The binder covered a patch of exposed aromatic rings on the β-strands of a bacterial cold-shock domain (CSD)-containing protein, along with the lysine-bearing loops on either side.

The target sequence was: MASGTVKWFNAEKGFGFISHQGNPDLFAHFSAIKSTGFKKLNEGDEVDFDVQQGQNGKGPQATNIVVTKAAPEGSYNSRPQRSNSW

The starting design, a three-helix minibinder of 92 residues, was: SEAEVRSLIRQARYLLSYLRNMIDGNPAHSRYARDLDRYIRTGERLAREFRRLGERAPERIYRRLDRLFDRFLALLGALDRIWGAQQAAANQ

Modelled complex:
């Protein structure tokens, strides 16, 4: 089991990427989220997950994703822009 | 809005990098290399148009980027399907 931060998640498309320090970013599909409710992640959420290593052109993915600390409310809506928020 | 277009460009660049690695890592995916290259060029053209047109037409640029993004997702699905078929055959 590993921990990381959601780099971004597109709720309309149902996927995003999770940052895992010292490792390549992990693909995260909404179906990999362990939730009793709506299956989505927000930029900045802290998450626990399992790493499924890829082979033969399958990229690394996060599975069994659990949000451990939610980002502040409104994090997936517009945010104040800063020069490094690209 | 401009901010939404910038966000979509950033997301597309992430997905593009992931797709590139999938194609490079599996010879069975190589037939999609030209499609990916074409989509990359389209995305570069749209990014240039966005910088030039800026505030005047962000909605039009957004819709074009959103459609390109859907093409990236369709490509991802095709690559995953090929990978899955390879695994099924290997389990014979």
């Amino acid at each position: 089991m590993a921990s990381g931060t959601v780099k971004w998640f597109n709720a309309e498309k149902g996927f995003g990427f999770i940052s895992h320090q010292g490792n390549p970013d992990l693909f995260a599909h909404f179906s990999a989220i362990k939730s009793t409710g709506f299956k989505k992640l927000n930029e900045g959420d802290e998450v626990d997950f399992d790493v499924q290593q890829g082979q033969n052109g399958k990229g690394p993915q996060a599975t069994n994703i659990v949000v451990t600390k939610a980002a502040p409310e409104g994090s997936y809506n517009s945010r104040p822009q800063r020069s490094n928020s690209w | 809005s401009e901010a939404e277009v910038r966000s979509l460009i950033r997301q597309a660049r992430y997905l593009l990098s992931y797709l590139r690695n999938m194609i490079d890592g599996n010879p069975a995916h190589s037939r999609y290399a030209r499609d990916l290259d074409r989509y990359i060029r389209t995305g570069e053209r749209l990014a240039r148009e966005f910088r030039r047109l800026g505030e005047r037409a962000p909605e039009r640029i957004y819709r074009r980027l959103d459609r390109l993004f859907d093409r990236f997702l369709a490509l991802l699905g095709a690559l995953d399907r090929i990978w899955g078929a390879q695994q099924a055959a290997a389990n014979q």

Every structure and outcome here was predicted by computer, and none was measured. Each step mutated the parent, meaning the best binder so far, and only improvements were carried forward.

## Step 1: Met22, Gly25 and Trp83

The mutations p.Met22His, p.Gly25Arg and p.Trp83His all faced one target loop. Met22 and Gly25 had contacted its Gly57, while Trp83 lay against its Asn56 and Lys58 and hydrogen-bonded to the backbone of Gln55 and Asn56. The variant was a poorer predicted binder. No reliable complex emerged, so the cause remained unclear.

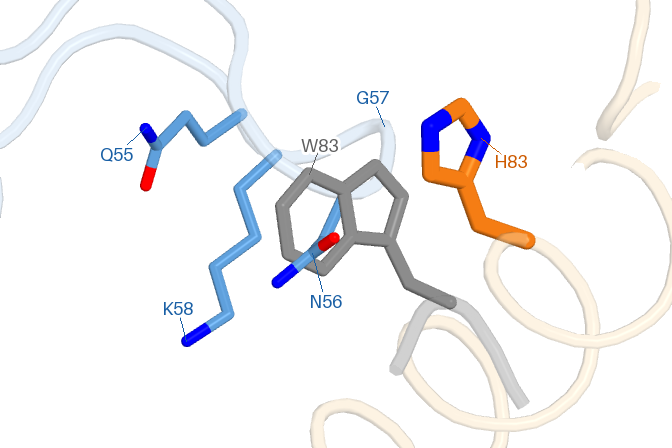
The p.Trp83His site, with the old side chain in gray, the new one in orange and target residues Gln55 to Lys58 in blue. Only one of the repeated predictions is pictured each time, with dashes for its possible hydrogen bonds; a bond that most other predictions lack is treated as absent in the text.

## Step 2: Tyr14

In helix 1, p.Tyr14Asp replaced a tyrosine that touched the target's Lys7, Trp8 and Phe17 and hydrogen-bonded to that lysine. This gave a better predicted binder, which became the parent. Aspartate kept those neighbours, forming a salt bridge with Lys7 and a hydrogen bond to Trp8. These probably outweighed repulsion from the target's nearby Asp25.

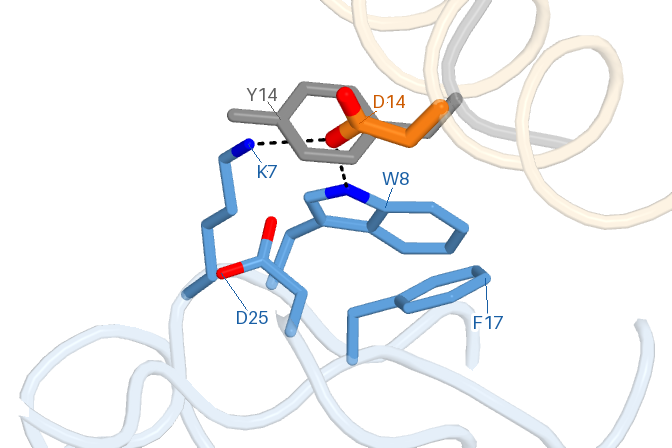
The p.Tyr14Asp site among target residues Lys7, Trp8, Phe17 and Asp25.

## Step 3: Gln11, Leu15 and Trp83

Next came p.Gln11Met, p.Leu15Phe and p.Trp83Tyr, at residues that met the target's Trp8 and Asn10, its Phe15, and its Gln55 loop, respectively. The result was a far poorer predicted binder. The new phenylalanine reached more of the aromatic patch, but the hydrogen bonds from positions 11 and 83 vanished, perhaps costing more than the packing repaid.

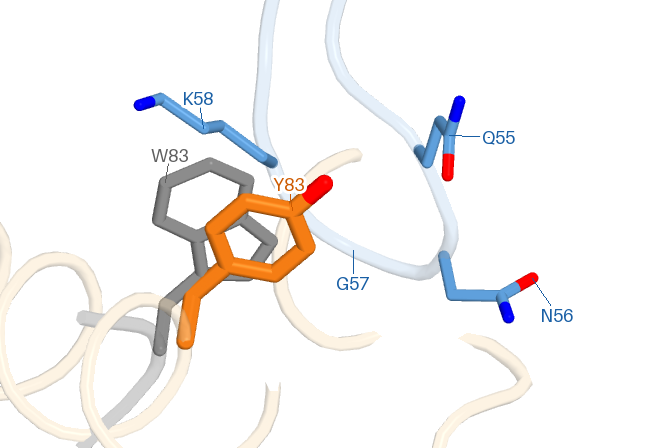
The p.Trp83Tyr site beside target residues Gln55 to Lys58.

## Step 4: Phe72

In helix 3, p.Phe72Met changed a residue with no lasting target contact. It produced a far better predicted binder and was kept. Methionine made no lasting contact either, but the binder shifted on the target. Direct contacts did not explain the gain; a flexible side chain may have let the helices settle differently.

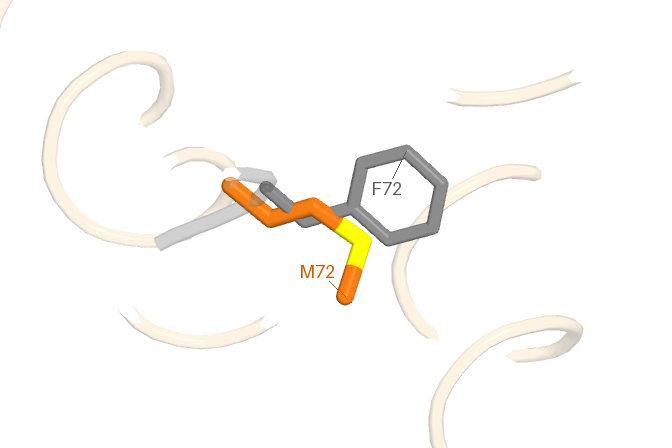
The p.Phe72Met site, with no target residue near enough to draw.

## Step 5: Trp83

On its own, p.Trp83Glu removed the ring that rested on the target's Asn56 and Lys58. A far poorer predicted binder resulted. Glutamate still touched Lys58, but the hydrogen bonds to the loop backbone disappeared, as did the salt bridge from binder Asp80 to Lys58. A complementary charge apparently could not replace tryptophan's broad surface and hydrogen-bond donor.

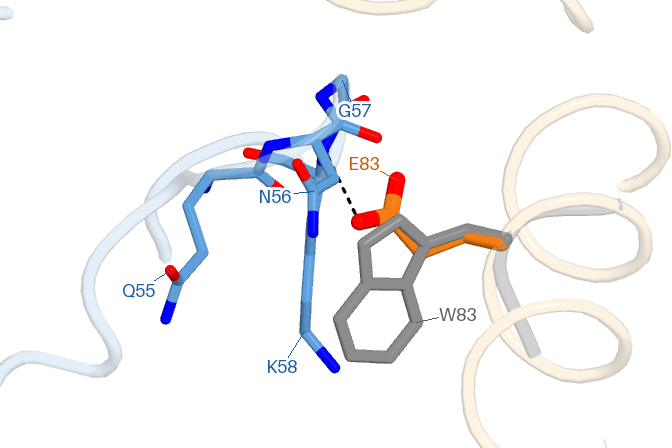
The p.Trp83Glu site near target residues Gln55 to Lys58, with the parent overlaid on the new pose.

## Step 6: Phe69

With p.Phe69Leu, helix 3 lost a ring that lay against the target's Lys13 and Phe15. Predicted binding was essentially unchanged. Leucine kept only Lys13, while helix 1 gained contacts with the target's Trp8, Gln81 and Trp86. The ring therefore seemed dispensable.

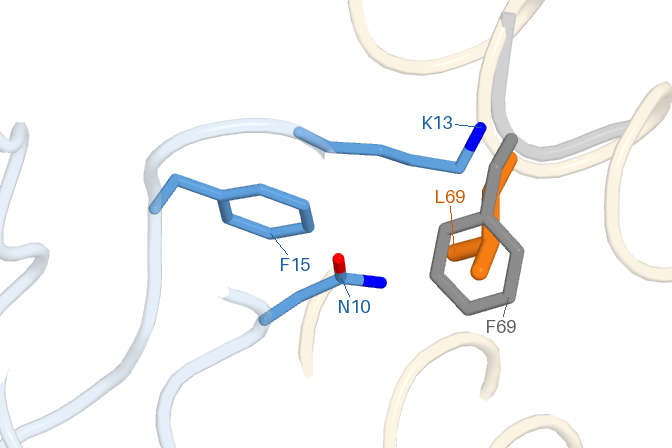
The p.Phe69Leu site near target Asn10, Lys13 and Phe15, with the parent overlaid on the new pose.

## Step 7: Glu44

In helix 2, p.Glu44Lys reversed the charge of a residue lacking any persistent target contact. The variant was a comparable predicted binder. Lysine reached Trp86, at the end of the target's tail, but this contact apparently added little.

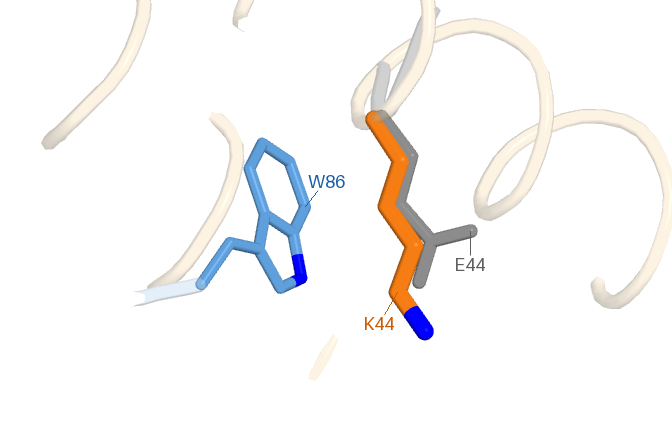
The p.Glu44Lys site and target Trp86, with the parent overlaid on the new pose.

## Step 8: Leu15, Tyr18 and Asp80

This step combined p.Leu15Gln, p.Tyr18Trp and p.Asp80Tyr. Leu15 had covered the target's Phe15 and Phe17, and Asp80 had paired with its Lys58. Tyr18 had rested on its Phe17 and Phe27 while hydrogen-bonding to its Gly59 and Pro60 backbone. The design was a far poorer predicted binder and could not be placed reliably. Lost hydrophobic contact, crowding and a broken salt bridge were all plausible causes.

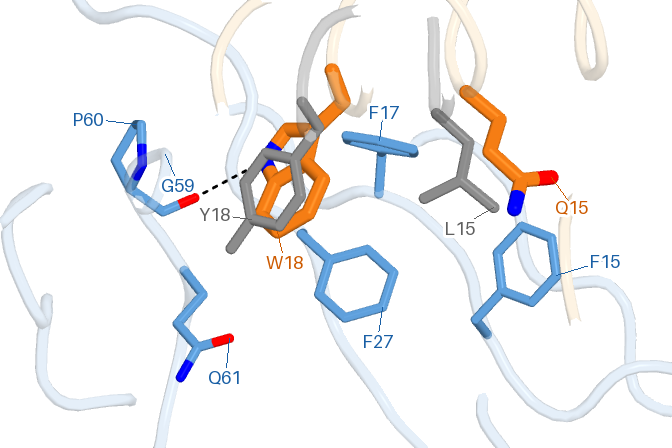
The p.Tyr18Trp and p.Leu15Gln sites with target Phe15, Phe17, Phe27 and Gly59 to Gln61.

## Step 9: Phe69, Leu76 and Asp80

Along helix 3, p.Phe69Asp, p.Leu76Glu and p.Asp80Leu altered the partners of the target's Lys13 and Phe15, its Phe27, and its Lys58, respectively. Together they made a far poorer predicted binder. Asp69 and Leu80 only grazed the target, while Glu76 stayed against Phe27. Putting acids by the rings and a hydrocarbon by the lysine likely mismatched both surfaces.

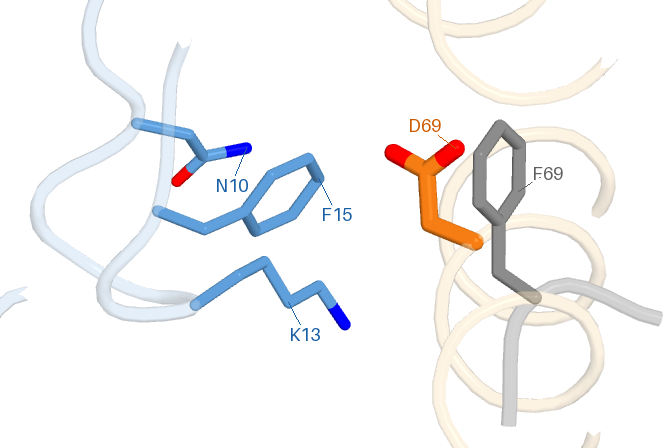
The p.Phe69Asp site with target Asn10, Lys13 and Phe15.

## Step 10: Leu15, Tyr18 and Asp70

Here p.Leu15Lys and p.Tyr18Asn replaced residues covering the aromatic patch, and p.Asp70Phe removed an acid paired with the target's Lys13. This was a much poorer predicted binder, with no dependable binding mode. Stripping nonpolar cover from the rings may have hurt, though the lost salt bridge could also have contributed.

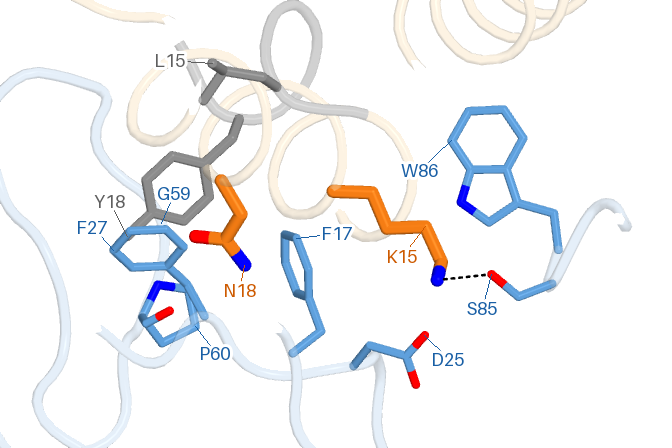
The p.Tyr18Asn and p.Leu15Lys sites with target residues including Phe17, Phe27, Gly59 and Pro60.

## Step 11: Leu15, Asp70 and Asp80

The mutations p.Leu15Val, p.Asp70Glu and p.Asp80Leu changed the leucine on the target's Phe15 and Phe17 and the acids at its Lys13 and Lys58. They yielded a far poorer predicted binder. The binder moved, valine met the target's Trp8 and Phe15, and both salt bridges were lost. Since glutamate retained the charge, geometry may have mattered too.

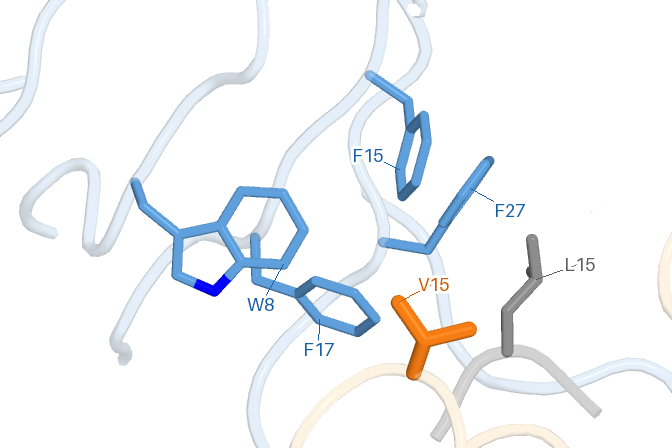
The p.Leu15Val site with target Trp8, Phe15, Phe17 and Phe27.

## Step 12: Leu16, Glu44 and Phe69

In this step p.Leu16Ala, in helix 1, joined p.Glu44Lys and p.Phe69Leu. Of the old residues, only Phe69 had consistently touched the target, at Lys13 and Phe15. The combination was a better predicted binder, and all three mutations were carried forward.

Binder residues Ala12, Arg13, Ala16 and Lys44 now gathered around the target's Trp86, while Leu69 held its Lys13. The other two mutations had been neutral singly, so alanine may have made room for the tail, but it was never tested alone.

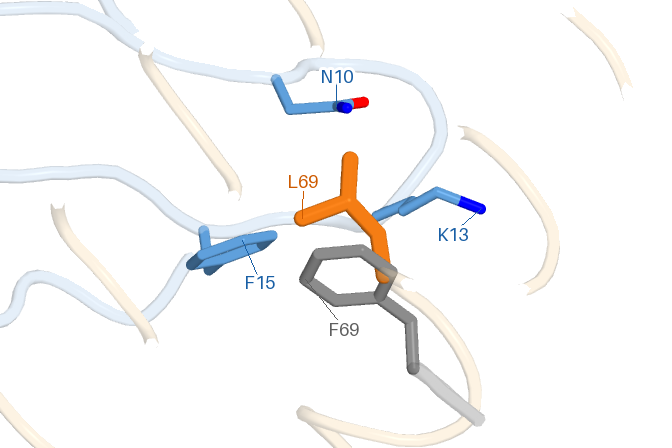
The p.Phe69Leu site with target Asn10, Lys13 and Phe15.

## Step 13: Ala12, Leu73 and Leu76

Then came p.Ala12Val, p.Leu73Val and p.Leu76Lys, at residues touching the target's Trp86, its Lys13 and Phe15, and its Phe27, respectively. The variant was neither a better nor a poorer predicted binder. Of those partners, only Lys13 slipped from reach. Lysine's long hydrocarbon stem perhaps stood in for leucine against Phe27.

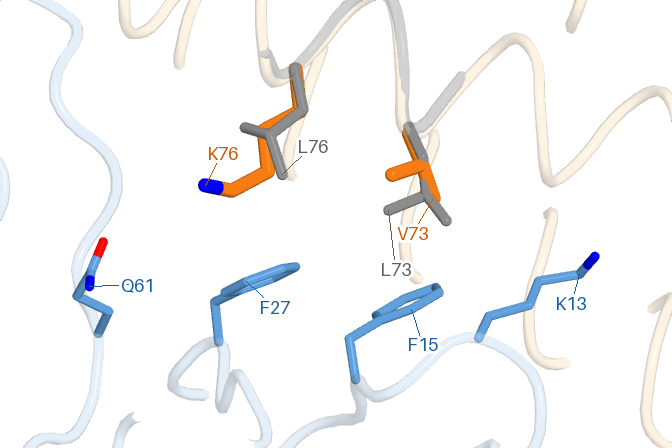
The p.Leu73Val and p.Leu76Lys sites with target Lys13, Phe15, Phe27 and Gln61.

## Step 14: Met22, His29 and Trp83

At the target's Gln55 loop, p.Met22His, p.His29Asn and p.Trp83Leu replaced a methionine that brushed its glycines, a histidine on its Gly57 and the tryptophan bonded to its backbone. What emerged was a far poorer predicted binder. His22 and Leu83 touched the target's Lys58, but Asn29 disengaged, and the hydrogen bonds from binder positions 25 and 83 were gone. A looser hold on the loop was the likely cause.

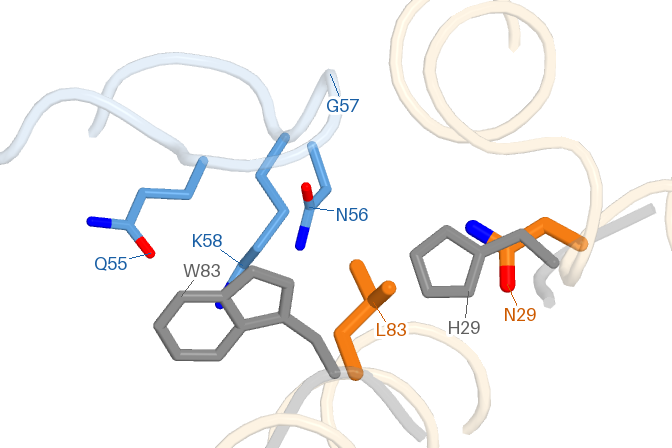
The p.Trp83Leu and p.His29Asn sites with target residues Gln55 to Lys58.

## Step 15: Leu69

With p.Leu69Ile, the side chain against the target's Lys13 changed its branching. The design was a similar predicted binder to its parent. Isoleucine also reached the target's Phe15, but as in step 6, that contact seemed to matter little.

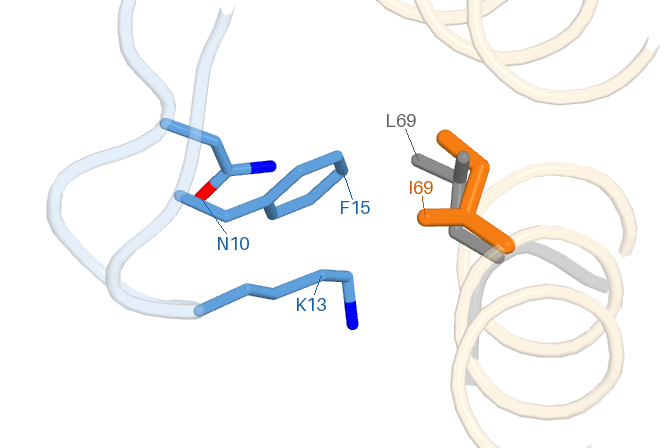
The p.Leu69Ile site with target Asn10, Lys13 and Phe15.

## Step 16: Ala47

In helix 2, p.Ala47Leu enlarged a residue that only skimmed the target's Trp86. Predicted binding stayed about level. Leucine settled against Trp86, but binder residues Ala16 and Arg51 lost their contacts with it, suggesting an even trade.

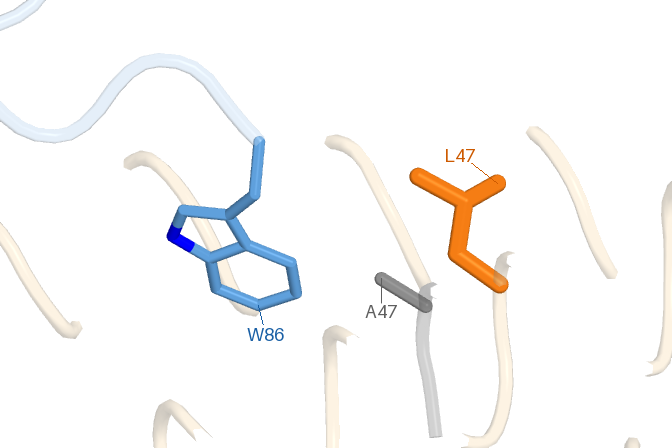
The p.Ala47Leu site beside target Trp86.

## Step 17: Ala12

Alone, p.Ala12Val added bulk to a helix 1 residue already touching the target's Trp86. This made a roughly equivalent predicted binder. Valine kept the contact, so either small side chain appeared to fit. Binder Trp83 lost its hydrogen bond to target Asn56 at no evident cost.

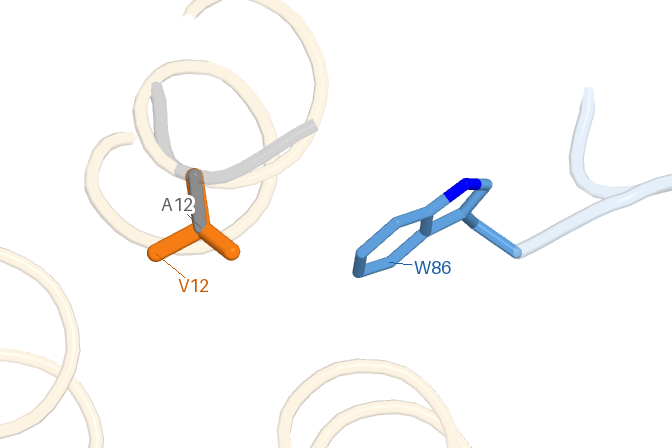
The p.Ala12Val site beside target Trp86.

## What the predictions favored

The best design came from step 12 and was a far better predicted binder than the start. It carried p.Tyr14Asp, p.Leu16Ala, p.Glu44Lys, p.Phe69Leu and p.Phe72Met.

Its sequence was: SEAEVRSLIRQARDLASYLRNMIDGNPAHSRYARDLDRYIRTGKRLAREFRRLGERAPERIYRRLDRLLDRMLALLGALDRIWGAQQAAANQ

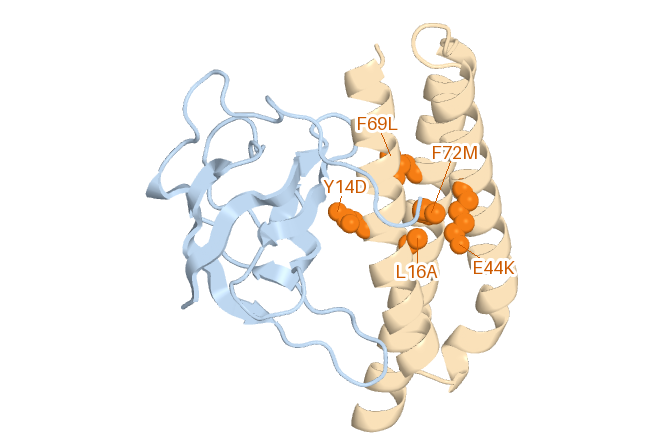
The whole final complex, with the target in pale blue, the binder in pale orange and side chains that differ from the start as orange spheres.

The predictions favored nonpolar cover for the target's Phe15, Phe17 and Phe27, supplied by binder Leu15, Tyr18, Leu73 and Leu76. Around it they favored aspartates facing target lysines: position 14 for Lys7, 66 and 70 for Lys13, and 80 for Lys58. Binder Gln11, Tyr18, Gly25 and Trp83 added hydrogen bonds. Single mutations gave the clearest support for aspartate at 14, tryptophan at 83 and, away from direct contact, methionine at 72.

Other preferences rested on grouped mutations and were less certain, including a small residue at 16 near the target's tail. Binder positions 12, 44 and 47 tolerated change, and 69 accepted phenylalanine, leucine or isoleucine. The designs to avoid, by these predictions, were those that replaced Trp83, put polar side chains such as lysine or asparagine in place of Leu15 and Tyr18, set acids at 69 and 76, or gave up the salt bridges from 70 and 80.